# Nanobody contacts on Trypanosoma heat shock protein 67Bb

The target was heat shock protein 67Bb from Trypanosoma, possibly just one domain of it. Its site combined helices and loops, rich in charged and polar side chains.

Target sequence: MPLNYDQMVDLVNRNQSGESHIPIIDVRGEDEVSDTGMIPTAVNVPLNELADAVHLKDSAFAEKYGSEKPEKSKPVVLYCLKGMRAEKAREVLEQEGYTAINTYPGSWEEWSAHH

Starting nanobody: QVQLVESGGGLVQPGGSLRLSCAASGFTVGTYFTAWFRQAPGKEREGVSWLFPGTDRATYVDSVKDRFTISRHNANNTVYLQMNMLKPEDTAIYYCAARNPYYPGRPRGRMEYWGQGTQVTVSS

Predicted complex (target, then binder):
Amino acid sequence: MPLNYDQMVDLVNRNQSGESHIPIIDVRGEDEVSDTGMIPTAVNVPLNELADAVHLKDSAFAEKYGSEKPEKSKPVVLYCLKGMRAEKAREVLEQEGYTAINTYPGSWEEWSAHH
Amino acid sequence: QVQLVESGGGLVQPGGSLRLSCAASGFTVGTYFTAWFRQAPGKEREGVSWLFPGTDRATYVDSVKDRFTISRHNANNTVYLQMNMLKPEDTAIYYCAARNPYYPGRPRGRMEYWGQGTQVTVSS
């Protein structure tokens, strides 16, 4: 299910307040994220690492990515720069058994224009 | 300014217990990603346990699972590491670390803030 900008703001606010714990994954490359930053409460897991990342033990994921590994049955939100890599990431996670995958198609481009 | 100050290290016999404390200032422990790392002589520093912001969920490396427990106490802004059934292999300097989950300049697992470390020695 795609989210629009207002829905993303609401999600970020709820994550920041502790009302929500829905993972937001930025699938851009590490260099892109280092240059620009990320949406608040997001974690960076580049698209080309994503399949391997979800196979890591929980402690290895936490050490490598600095976040809790998303549970397969619980919601997760994916974004990138313009939305295309987020759609590919959705397919990767579906293949890995994730059942509640959402995307933010506006992605970093839309988010950064407002912030 | 963010500061982390570890305490509670010491010399203990194998099978013994210690509780490490990490007193935090400049942020609320429940809102940051917090962790304990350790560095044994001649080895690289390694993560031991992680405590996720906004929940009581935690994860551990296999070598300490079921022996160590990370927790937080919000009223005194402190993170703890309860270490039970200690082994000589647990001998290390233990570091408390924290990262702001809202800070976009650190995309991967890199902790922003580190304590000075506290020595744990497990020896007969």

All structures and effects on binding described here came from computer prediction, not experiment. Residues are numbered sequentially along each chain, without an antibody numbering scheme.

Initially, the nanobody's CDR2 lay along target residues D58 to E68, while CDR3 reached Q16, E30, T41 and E49. Each step mutated the reference, meaning the best design so far, and was compared with it.

## The edges of CDR2 and CDR3

Step 1 combined T59S and P107F, and computed binding went down. In CDR2, serine kept threonine's hydrogen bond to the backbone of target S59 but, lacking the methyl group, lost the packing against D58 and S59. In CDR3, phenylalanine gave up proline's contacts with target E30, V33 and N44. Both mutations were dropped.

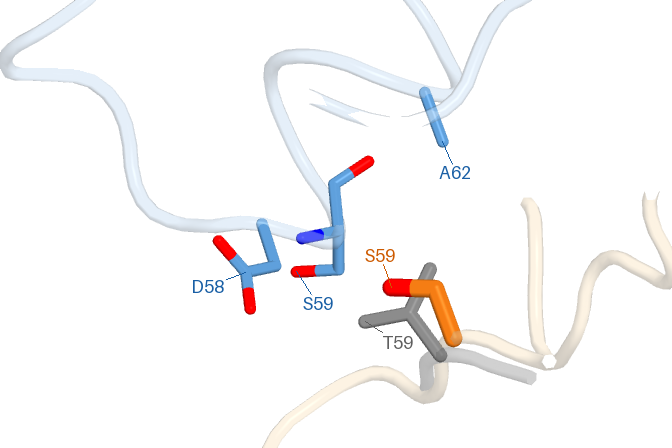
T59S beside target D58, S59 and A62, with the old side chain gray, the new one orange and target residues blue. Only one of the repeated predictions is pictured each time, with dashes for its possible hydrogen bonds; the text goes by what most predictions agree on, which may be fewer bonds.

Step 2, G54N in CDR2, was expected to help. Glycine's backbone had hydrogen-bonded to target H21, whereas asparagine rested against target G18. A modest polar side chain may have filled space beside this loop that glycine left empty. This design became the reference.

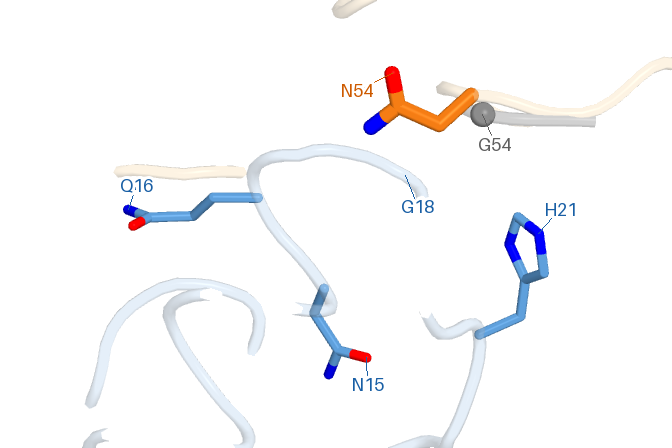
G54N with target N15, Q16, G18 and H21.

In step 3, P107K left computed binding about level. Lysine made none of proline's contacts with target E30, V33 and S34, although binder R106 now leaned on S34. Proline's packing therefore seemed dispensable, but the reference stayed.

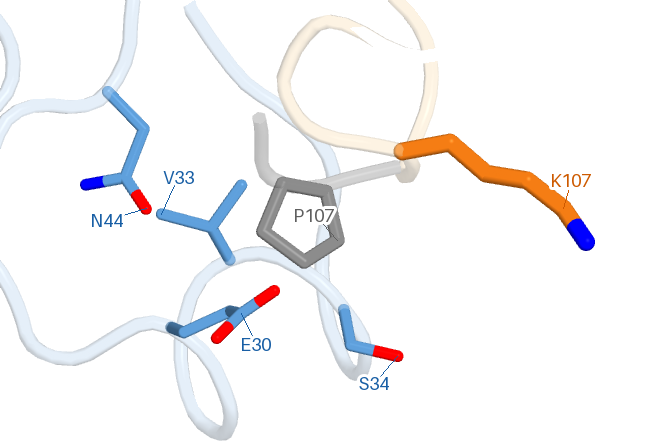
P107K near target E30, V33, S34 and N44.

Step 4 brought together F33T, G105P and R108E, giving what was expected to be a weaker binder. In CDR1, threonine only grazed target G66, where phenylalanine had packed. In CDR3, proline lost glycine's faint contact with target G37, and glutamate forfeited arginine's salt bridges to target E30 and E49. An acid near those acids was a plausible but unisolated cause. None was kept.

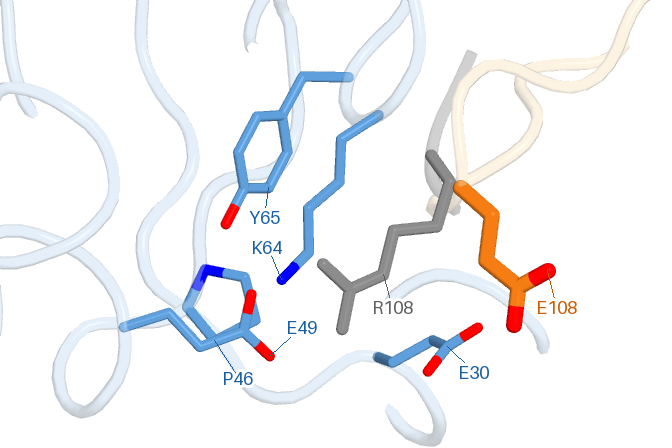
R108E among target E30, P46, E49, K64 and Y65.

For step 5, N54S, R99H and P107K together made little difference to the score and were not adopted. Serine just brushed target G18 and H21. Histidine, in CDR3, packed against target G66 in place of arginine's hydrogen bond to that backbone, and lysine again found no lasting partner. A new hydrogen bond from the backbone of binder Y60 to target S59 may have offset these losses.

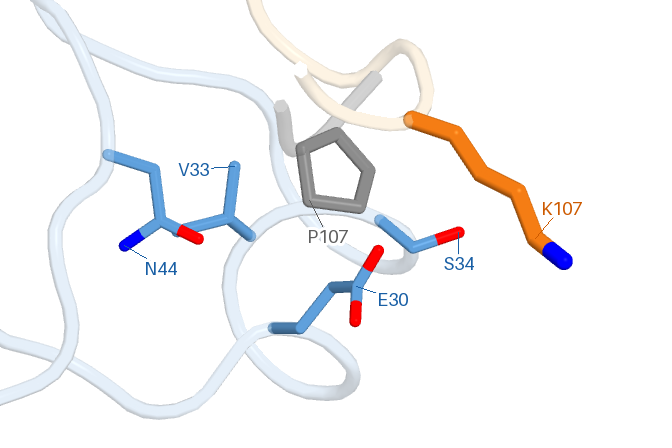
P107K alongside target E30, V33, S34 and N44.

## CDR3 and its neighbors along the target loops

The step 6 set, F33I, P104L and G109M, was computed to be unfavorable. Isoleucine loosened the contact with target G66. In CDR3, leucine extended proline's packing from target M38 to V33 and G37, and methionine lay against target K64, Y65 and G66, which glycine had only skimmed. However, binder R99 lost its hydrogen bond and Y102 its contact with target Q16. The added bulk may have displaced the loop, and the set was discarded.

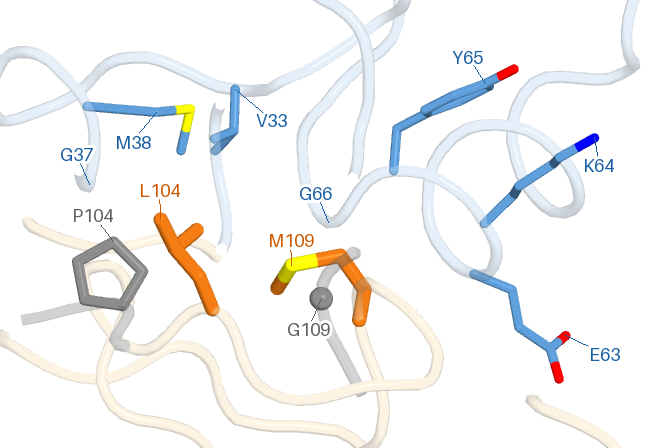
P104L and G109M near target V33, G37, M38 and E63 to G66, with the old binder laid onto the new pose.

Step 7 paired F33V with Y102F, and computed binding hardly moved. Valine scarcely reached target G66. Without tyrosine's hydroxyl, residue 102 kept target Q16 but lost N15 and T41, while binder R110 gained a salt bridge to target E30. Neither the ring at 33 nor that hydroxyl appeared essential. The reference was unchanged.

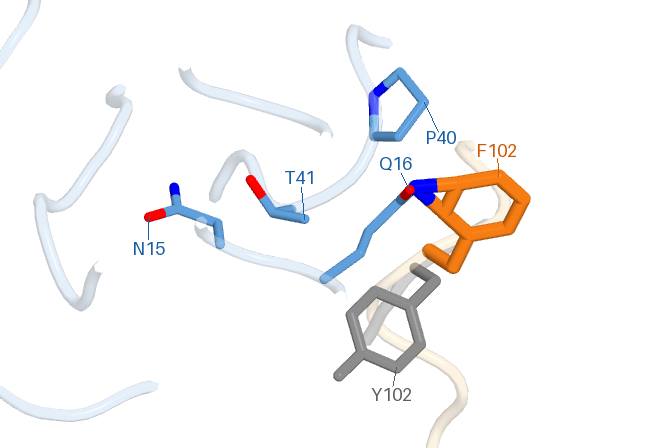
Y102F with target N15, Q16, P40 and T41.

With T59I and R108Y in step 8, computed binding fell sharply. Isoleucine still packed against target D58 and S59, but offered more bulk and no hydroxyl to this polar pair. Tyrosine lay against target E30 and P46, without arginine's salt bridges. Either could have been responsible, and neither was retained.

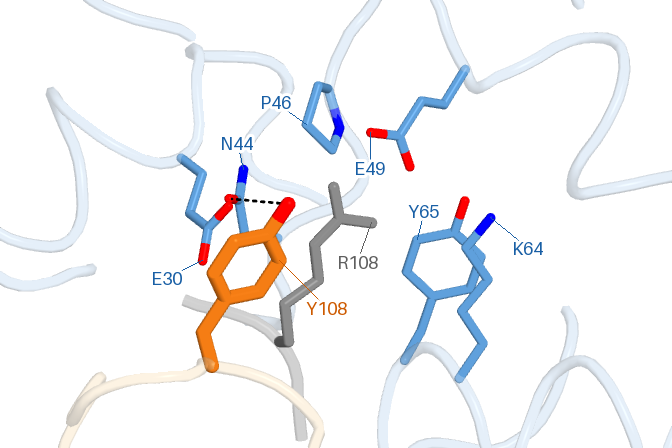
R108Y among target E30, N44, P46, E49, K64 and Y65.

Step 9, G105P with R106N, was computed to be roughly neutral. The old CDR3 residues had made only glancing contact with target G37 and M38, and their replacements made no consistent contact. With little to lose here, the design merely matched the reference, which stayed.

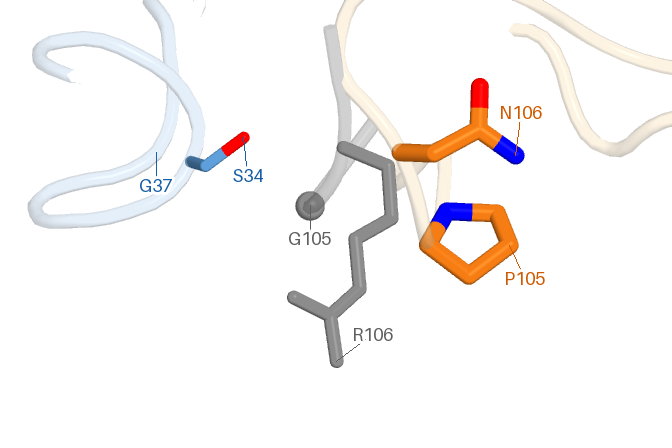
R106N and G105P near target S34 and G37.

R108S, alone in step 10, also left the score about where it was. Serine abandoned the salt bridges to target E30 and E49 and only grazed E30, K64 and Y65. Exposed salt bridges often contribute little, and removing arginine also relieved its closeness to the positive K64. Bridge loss alone thus seemed a poor explanation for steps 4 and 8. Arginine remained.

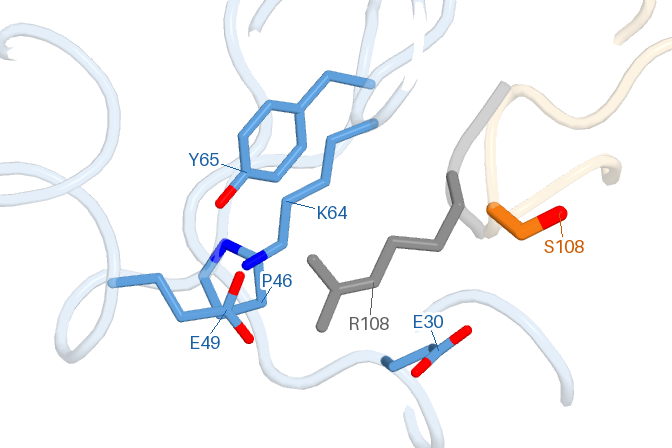
R108S among target E30, P46, E49, K64 and Y65.

## CDR2 and the patch around target Q16

Step 11 introduced F52I, N54R and Y102N, which together were expected to hurt. In CDR2, isoleucine kept only target E68 of phenylalanine's partners A62, S67 and E68. Arginine touched target G18 and Q16 and hydrogen-bonded to the Q16 backbone, while asparagine 102 retained Q16 alone. Binder T59 also lost its packing. Removing the ring at 52 may have loosened CDR2, and the set was rejected.

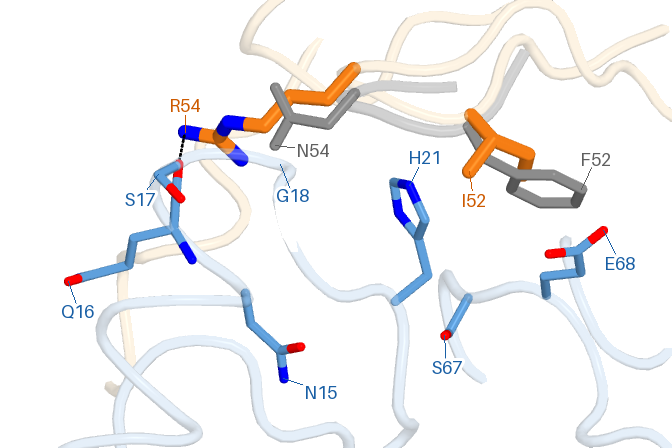
N54R and F52I with target N15 to G18, H21, S67 and E68.

Step 12 made the single mutation T59L, which was expected to give a much weaker binder. Leucine packed against target D58 and S59 as threonine had, while binder D62 lost contact with target K57 and binder R57 gained a salt bridge to target E71. These contacts did not explain so large a drop. Together with step 8, it suggested a poor fit for larger hydrophobic side chains. Threonine stayed.

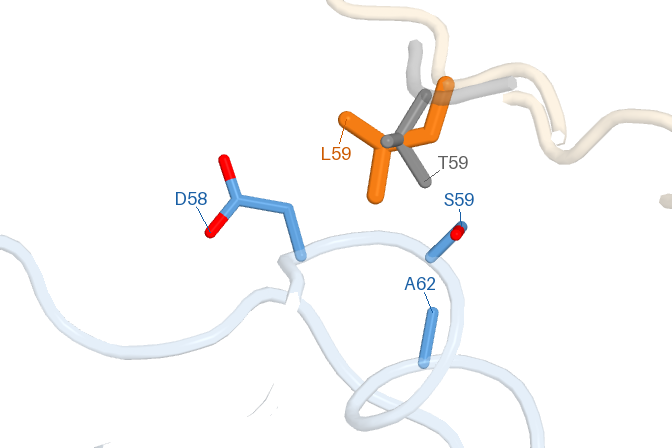
T59L beside target D58, S59 and A62.

In step 13, G30N and Y102N proved superior by the score. Binder residue 30, in CDR1, had no stable target contact before or after. Asparagine 102 kept target Q16 while releasing N15 and T41, and binder R108 gained a backbone-to-backbone hydrogen bond with target G66. A smaller residue may have let CDR3 settle differently, but Y102N had also been in the unfavorable step 11 and was never tested alone. Both mutations entered the reference.

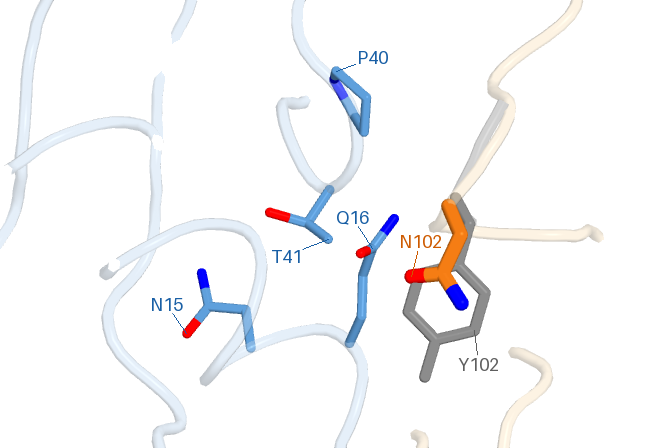
Y102N with target N15, Q16, P40 and T41.

## The surface around target A62 and the adjoining CDR3

Step 14 combined F52S, R106E and G109T, and was computed to be strongly unfavorable. No reliable pose emerged, so new contacts could not be assigned. Phenylalanine had covered target A62, S67 and E68, whereas the two CDR3 residues had only skimmed the target. Losing the ring was a likely contributor, though threonine might also have strained the loop at 109. All were discarded.

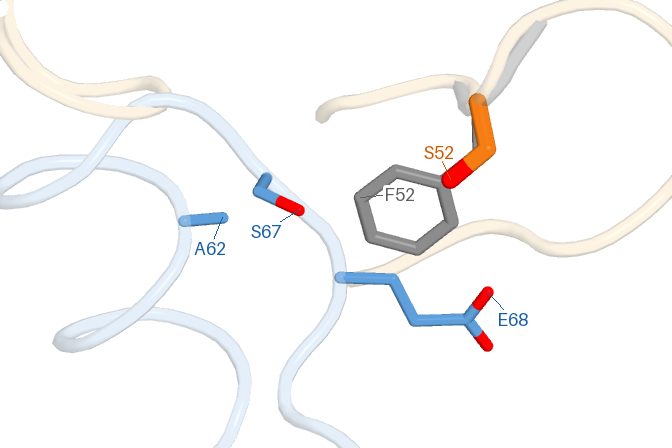
F52S near target A62, S67 and E68, with the variant laid onto the earlier design's pose.

After W50T, F52L and P104W in step 15, computed binding dropped steeply. The pose was again too uncertain to interpret. The mutations removed both CDR2 rings, including the tryptophan against target S59, A62 and E63, and put a bulky ring where proline had met target M38. Their effects could not be separated, and the reference stood.

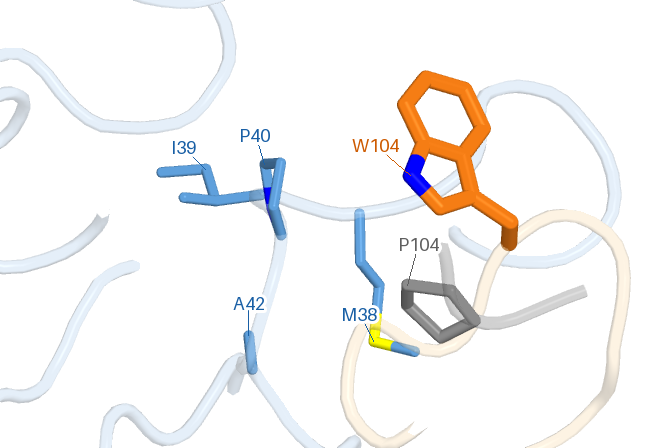
P104W near target M38, I39, P40 and A42, with the variant laid onto the earlier design's pose.

N100D in step 16 was expected neither to help nor to hurt much. Neither side chain at this CDR3 position held on to the target, so the added charge had no direct partner. Binder P104 gained contact with target P40, but the mutation was not carried forward.

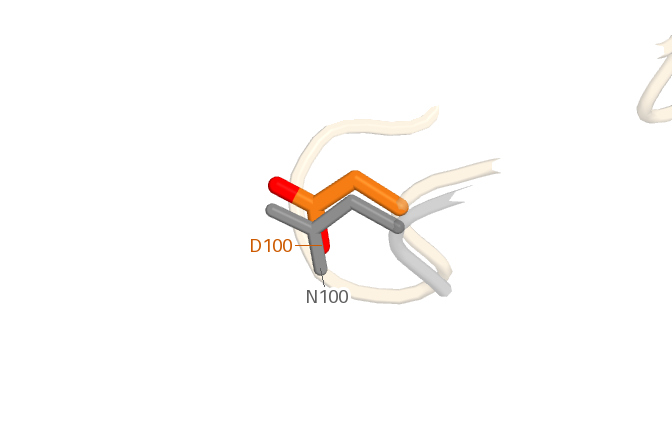
N100D, with no target residue close enough to be drawn.

Step 17, W50K, was far inferior by the score and was dropped. No dependable pose remained. Tryptophan had spread across target S59, A62 and E63, and lysine, although opposite in charge to E63, could not supply that broad, flat surface. This single mutation suggested that the ring was an anchor.

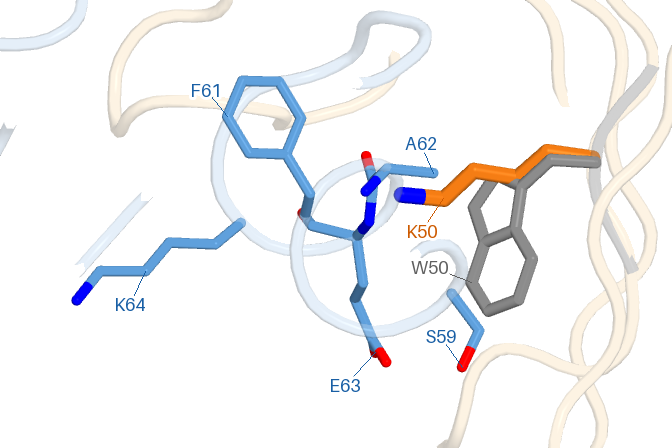
W50K near target S59 and F61 to K64, with the variant laid onto the earlier design's pose.

Step 18 joined F33T, F52W and R57K, and computed binding went up. Threonine nearly withdrew from target G66, while tryptophan added G66 to phenylalanine's contacts with A62, S67 and E68. Lysine, in CDR2, still packed against target E68 but lost arginine's salt bridge and sat near the like-charged target K74. Binder N54 and N102 both gained hydrogen bonds to target Q16, though binder T59 and R99 lost theirs. The larger ring may have taken over space vacated at 33, but no mutation was isolated. All three were kept.

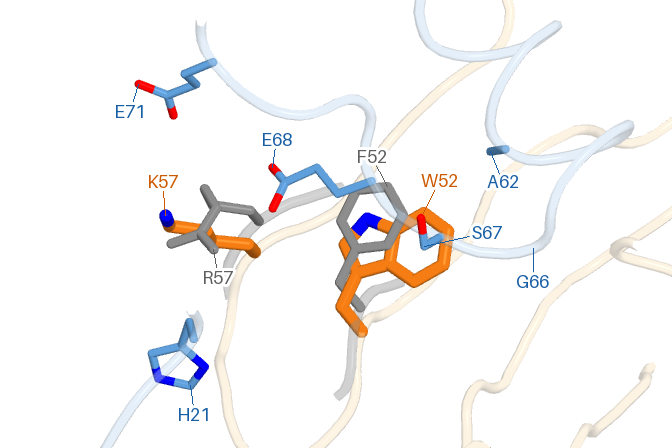
F52W and R57K with target H21, A62, G66, S67, E68 and E71.

## The whole interface

The step 18 design was the best overall, carrying G30N, F33T, F52W, G54N, R57K and Y102N. It was expected to be a far stronger binder than the start, and its interface was predicted with confidence.

Final nanobody: QVQLVESGGGLVQPGGSLRLSCAASGFTVNTYTTAWFRQAPGKEREGVSWLWPNTDKATYVDSVKDRFTISRHNANNTVYLQMNMLKPEDTAIYYCAARNPNYPGRPRGRMEYWGQGTQVTVSS

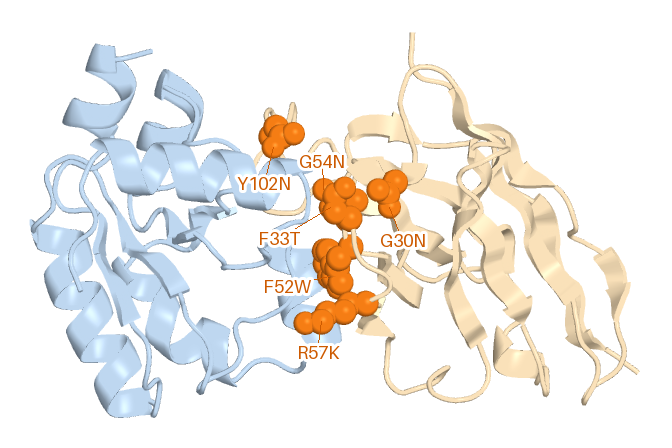
The final complex, with the target pale blue, the binder pale orange and side chains that differ from the start as orange spheres.

The predictions favored an aromatic core in CDR2, with tryptophan 50 over target S59, A62 and E63, and a large ring at 52 over target A62 and G66 to E68. Beside it, they favored threonine 59 against target D58 and S59. Around target Q16 and G18 they favored asparagine at 54 and, less certainly, at 102. Binder positions 33, 100 and 105 to 107 appeared more tolerant, and the salt bridges of binder R108 seemed optional.

The predictions argued most clearly against lysine at binder position 50 and leucine at 59. On evidence from combined mutations only, they also disfavored a nonaromatic residue at 52, isoleucine at 59, glutamate or tyrosine at 108, and extra bulk at 104 and 109.